# Fitting a helical minibinder to a PIN domain

The starting design is an 83-residue minibinder that lays its second helix across a PIN domain-containing protein from Candidatus Uhrbacteria.

Target sequence: MEENGKAFVVDASYVLAFLLPDEEREGAKDVFIRFIDHEIDFYSIPLLPFEVVNGLRMAIIRKRHDEQTTGKFLEDFLRLRIPLQEVSMEEVFAVSRAEGITVYDAAYLALARQRNAPLLSFDTHLRKFAVS

Starting design: MSEEEFREARERLREYEERLRRLRRIGRESDDPEELRIASNQMIVLMVAIKVEVRELRGTEIGREFRALLEEAKAVFRRYFAQ

Along that helix, the binder's Ile44, Val45, Val48 and Val52 cover a hydrophobic patch that includes target Phe18, Phe35, Ile36 and Leu80. Around it, binder Glu15, Arg19, Arg37 and Lys74 form salt bridges with target Arg79, Asp76, Glu24 and Asp37, respectively.

All structures and binding effects here are computed rather than measured. Each variant is compared with the parent sequence, meaning the best design so far, and replaces it only if predicted to be better.

## 1. Glu15Asp

Problem: Will the target be bound less tightly after Glu15Asp?

Solution: Yes, weaker binding is predicted. Both residues form a salt bridge from the binder's first helix to target Arg79. Aspartate is one carbon shorter, so it may make that bridge with poorer geometry.

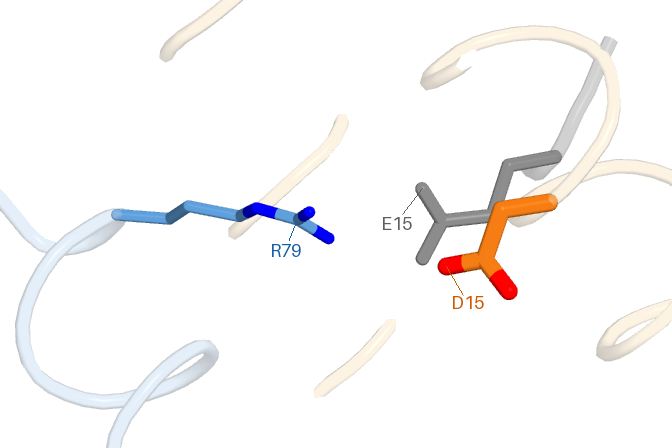
Glu15Asp beside target Arg79, with the old side chain gray, the new one orange and the target blue. These views use one predicted model apiece and draw its polar contacts as dashes; a bond that most other predictions lack is treated as absent in the text.

## 2. Lys51Asp

Problem: The bar is a binder at least as good as the parent sequence. Does Lys51Asp clear it?

Solution: No, it is predicted to fall short. On helix 2, lysine rests against target Phe35, Ile36 and His38. Aspartate trades this packing for a hydrogen bond to His38, and binder Lys74 loses its bridge to target Asp37. A short acid probably covers this surface poorly.

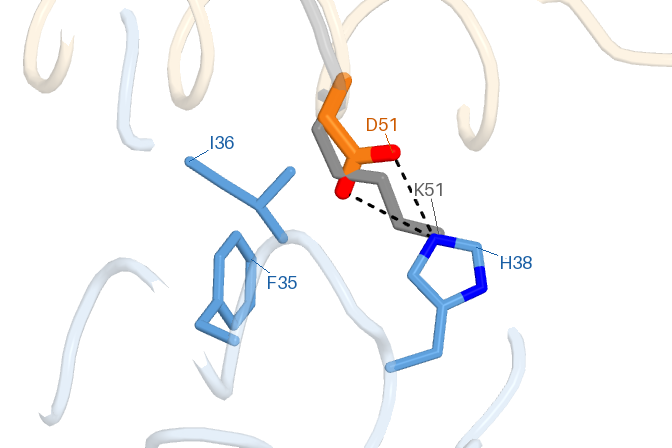
Lys51Asp with target Phe35, Ile36 and His38.

## 3. Glu15Gln

Problem: Does Glu15Gln reduce the binder's affinity for the target?

Solution: Yes, computed affinity drops. Glutamine keeps glutamate's length without its charge, so the salt bridge to target Arg79 becomes a hydrogen bond, apparently a poor exchange in this parent sequence.

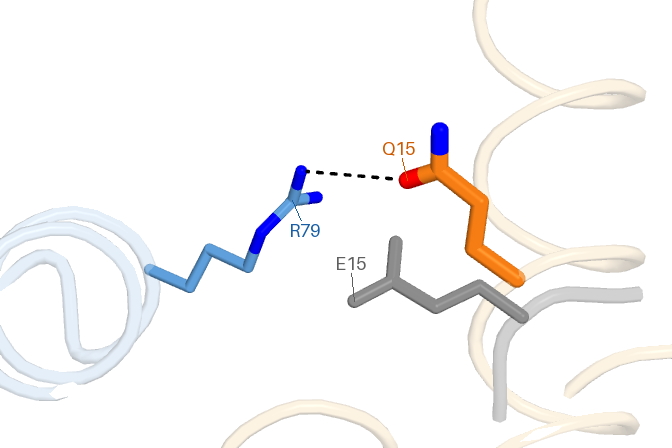
Glu15Gln beside target Arg79.

## 4. Tyr16Leu

Problem: Will Tyr16Leu loosen the binder's hold?

Solution: No, predicted binding is about equally tight, and tyrosine stays. Either side chain leans on target Arg79 from helix 1. Elsewhere, binder Ala49 gains contact with Arg79 and binder Glu53 bridges to target Arg81, while binder Phe77 leaves target Ile33. These shifts may cancel out.

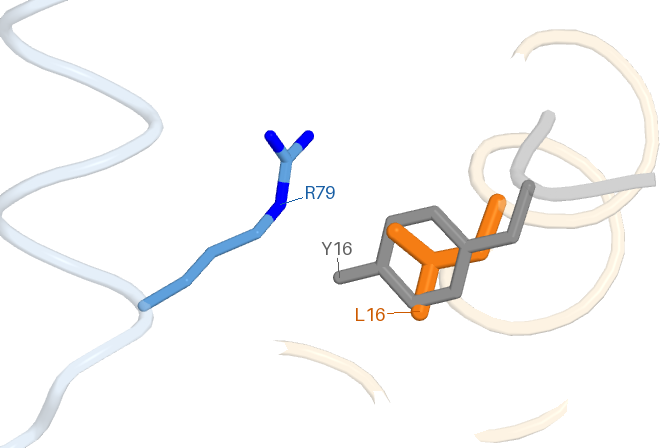
Tyr16Leu beside target Arg79.

## 5. Glu15Met

Problem: Is the Glu15Met variant at least as good as the parent sequence?

Solution: No, it is modelled as worse. Methionine is long enough to lie against target Arg79, but that nonpolar contact seems not to make up for the lost salt bridge.

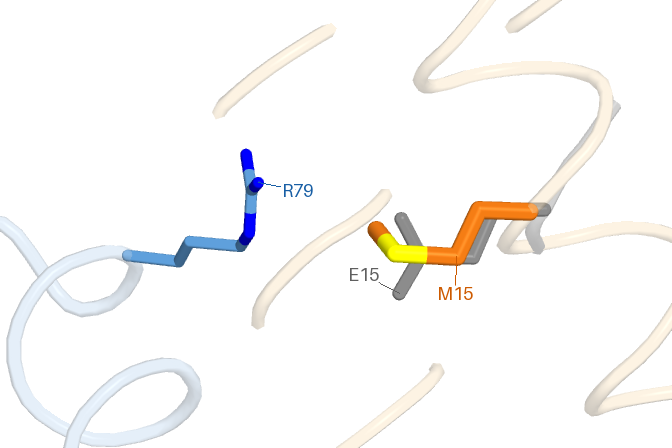
Glu15Met beside target Arg79.

## 6. Glu15Asn

Problem: Does Glu15Asn lower affinity?

Solution: Yes, predicted affinity falls sharply. Asparagine is both shorter than glutamate and uncharged. The bridge to target Arg79 disappears, and no lasting contact replaces it.

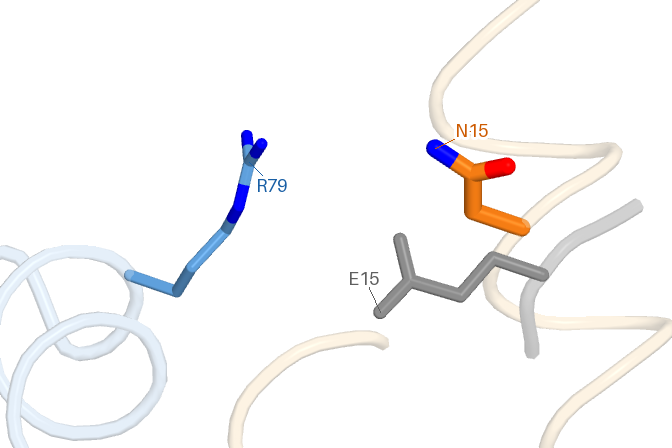
Glu15Asn with target Arg79.

## 7. Val48Ala

Problem: Will the target be held less tightly after Val48Ala?

Solution: No, tighter binding is predicted, and Ala48 joins the parent sequence. In the middle of helix 2, valine touches target Phe18, Phe32, Phe35, Ile36 and Leu80, while alanine keeps only Phe35 and Ile36. The contacts alone do not explain the gain, though a smaller residue that favors helices may let the binder settle more comfortably.

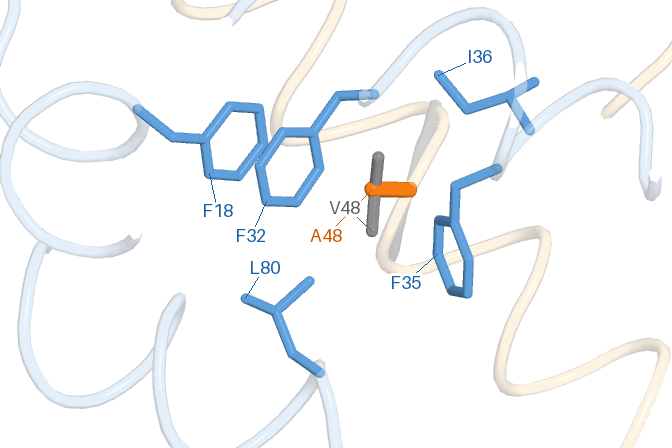
Val48Ala among target Phe18, Phe32, Phe35, Ile36 and Leu80.

## 8. Val45Trp

Problem: Does the Val45Trp variant measure up to the new parent sequence?

Solution: No, it is predicted to do worse. Tryptophan keeps valine's contacts with target Phe18 and Asp76, reaches Leu19 and Leu80, and hydrogen-bonds to the Phe18 backbone. Other hydrogen bonds appear along helix 2, but binder Ile44 loses target Ile33. The bulky ring may shift the helix at a cost that outweighs the added contacts.

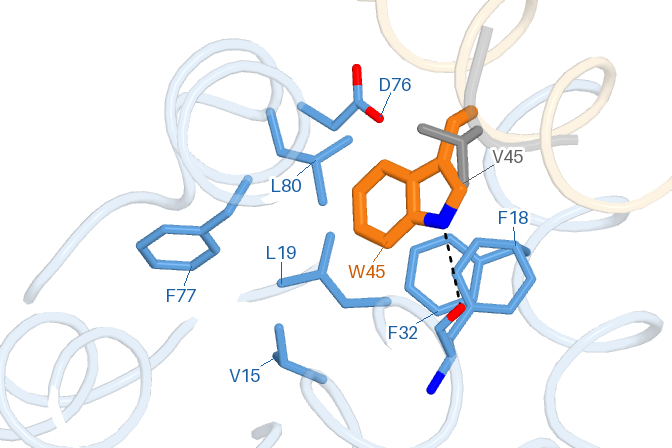
Val45Trp among target residues including Phe18, Leu19, Asp76 and Leu80.

## 9. Val52Trp

Problem: Does Val52Trp reduce affinity?

Solution: Yes, the computed loss is large. Valine fits against target Phe35, Leu80 and Arg81, whereas with tryptophan the binder cannot be placed reliably. The ring may simply be too big for this spot on helix 2.

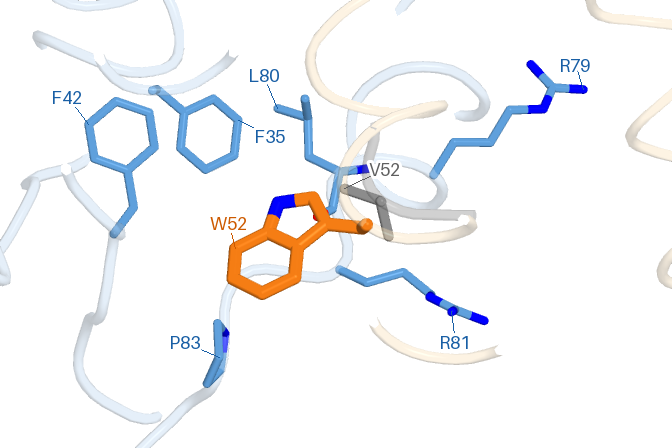
Val52Trp with nearby target residues, including Phe35, Leu80 and Arg81.

## 10. Glu15Leu

Problem: Will binding be weaker after Glu15Leu?

Solution: Yes, it is predicted to be far weaker. In this parent sequence, glutamate sits near the like-charged target Glu75 but still bridges to Arg79, which leucine only grazes. New contacts elsewhere, including a salt bridge from binder Lys51 to target Asp41, apparently cannot compensate.

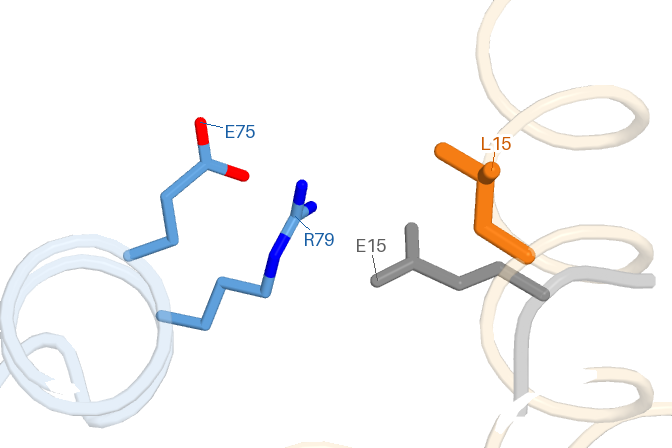
Glu15Leu with target Glu75 and Arg79.

## 11. Ile44Thr

Problem: Can the Ile44Thr variant match the parent sequence?

Solution: Yes, it is predicted to surpass it, and Thr44 is carried forward. Threonine gives up target Ile33 but keeps Phe18 and Lys29. Along the same helix, binder Ser40 gains a hydrogen bond to target Lys29, while binder Val45 and Ala48 reach target Leu19 and Phe18, respectively. The smaller, more polar residue may let its neighbors draw closer.

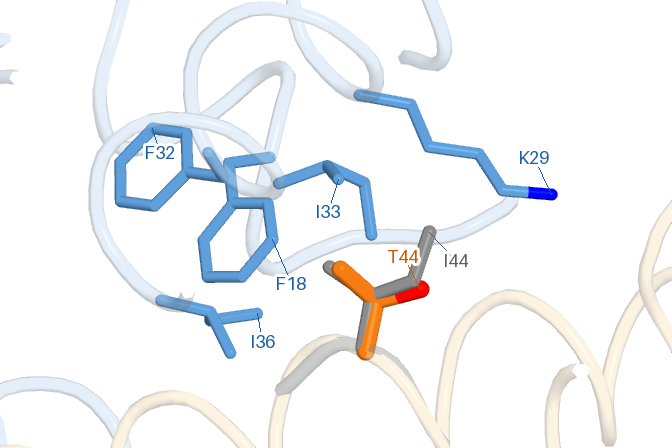
Ile44Thr among target Phe18, Lys29, Phe32, Ile33 and Ile36.

## 12. Ala48Pro

Problem: Does Ala48Pro cost the binder affinity?

Solution: Yes, predicted affinity drops steeply. Alanine nestles against target Phe18, Phe35 and Ile36, but proline yields no trustworthy bound arrangement. Lacking the backbone hydrogen that a helix relies on, it probably distorts helix 2.

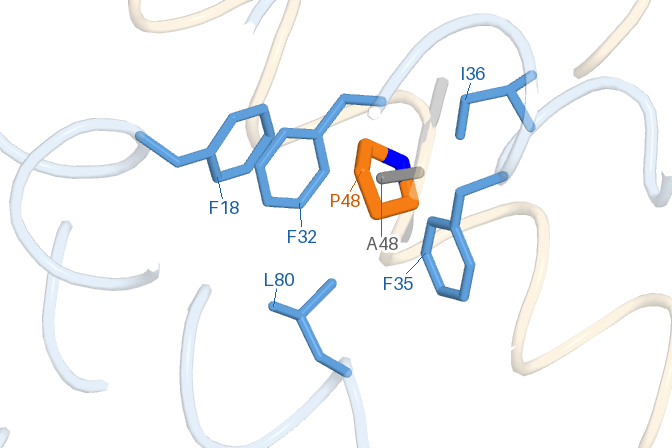
Ala48Pro with target Phe18, Phe32, Phe35, Ile36 and Leu80.

## 13. Ala49Leu

Problem: Will the target be bound less tightly after Ala49Leu?

Solution: No, modelled binding is tighter, and Leu49 is kept. Alanine only brushes target Arg79, whereas leucine lies against Asp76, Arg79 and Leu80, likely filling spare room beside helix 2. Binder Arg12 also takes over from Tyr16 in contacting target Arg79.

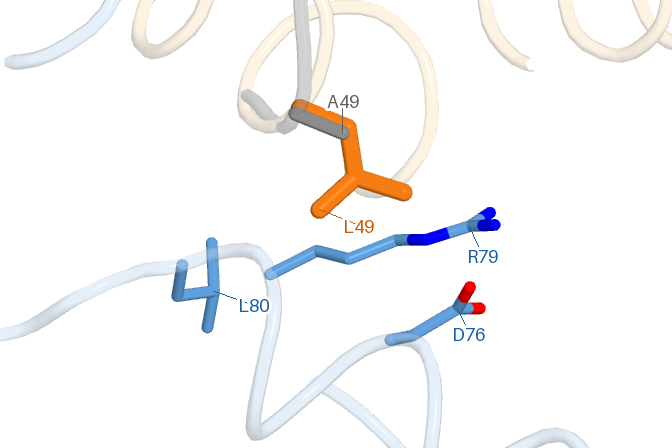
Ala49Leu with target Asp76, Arg79 and Leu80.

## 14. Ser40Gln

Problem: Does the Ser40Gln variant meet the standard of the parent sequence?

Solution: Yes, it is predicted to roughly match it, so serine stays. This helix 2 position swaps a hydrogen bond to target Lys29 for packing against the same residue, seemingly an even trade.

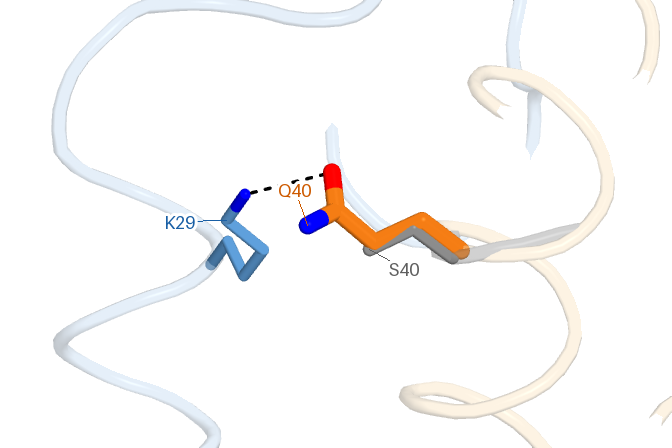
Ser40Gln beside target Lys29.

## 15. Leu49Val

Problem: Does Leu49Val reduce affinity?

Solution: No, computed affinity is about the same, and leucine remains. Valine still reaches target Asp76, Arg79 and Leu80, and binder Tyr16 regains its contact with Arg79. Either branched hydrophobic residue appears big enough here.

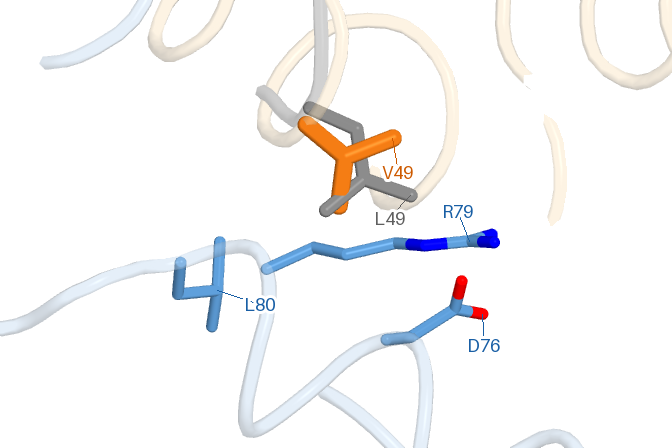
Leu49Val with target Asp76, Arg79 and Leu80.

## 16. Glu15Gln

Problem: Will Glu15Gln weaken binding in the current parent sequence?

Solution: No, predicted binding is about equally tight, and glutamate stays. The bridge to target Arg79 again becomes a hydrogen bond, and binder Glu56 loses target Arg81. However, like-charge pairings between binder Glu15 and target Glu75, and binder Arg19 and target Arg79, also vanish. That relief may explain why the substitution is tolerated here but not in variant 3.

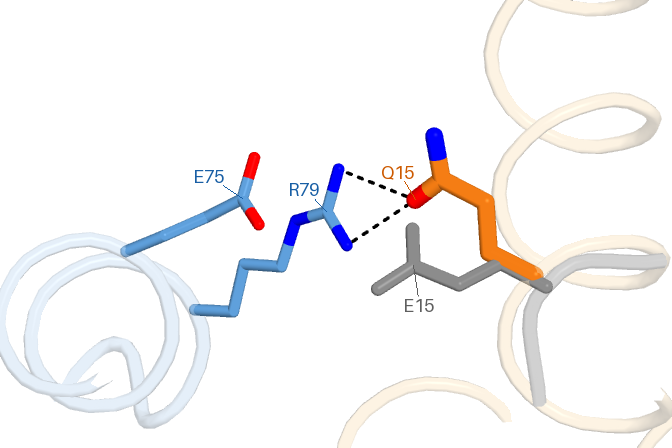
Glu15Gln with target Glu75 and Arg79.

## What this target wants

The best design carries Ile44Thr/Val48Ala/Ala49Leu. It is predicted to be far better than the start, with a confidently modelled interface.

Final design: MSEEEFREARERLREYEERLRRLRRIGRESDDPEELRIASNQMTVLMALIKVEVRELRGTEIGREFRALLEEAKAVFRRYFAQ

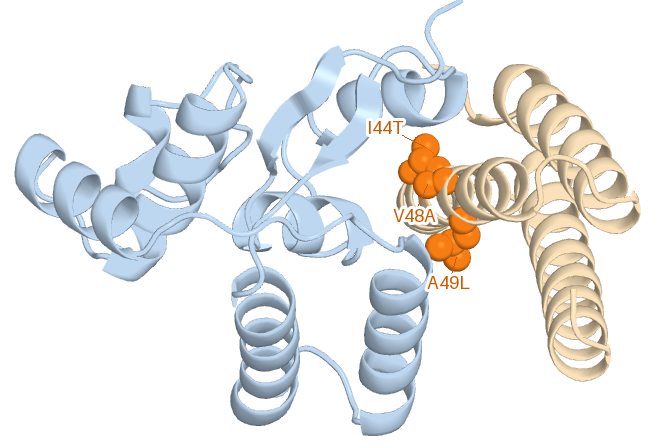
The final complex, with the target pale blue, the binder pale orange and the Ile44Thr/Val48Ala/Ala49Leu side chains as orange spheres.

The predictions favor an unbroken second helix with carefully sized side chains over the target's hydrophobic patch. On the binder, that means threonine rather than isoleucine at 44, alanine rather than valine at 48, and leucine or valine at 49 to reach target Asp76, Arg79 and Leu80. Valine suits binder positions 45 and 52, and lysine at 51 covers target Phe35, Ile36 and His38.

At binder position 15, they favor a long polar side chain that engages target Arg79: glutamate, or glutamine in the improved design. Positions 16 and 40 tolerate leucine and glutamine, respectively. They argue against short or nonpolar residues at 15, aspartate at 51, tryptophan at 45 or 52, and proline at 48.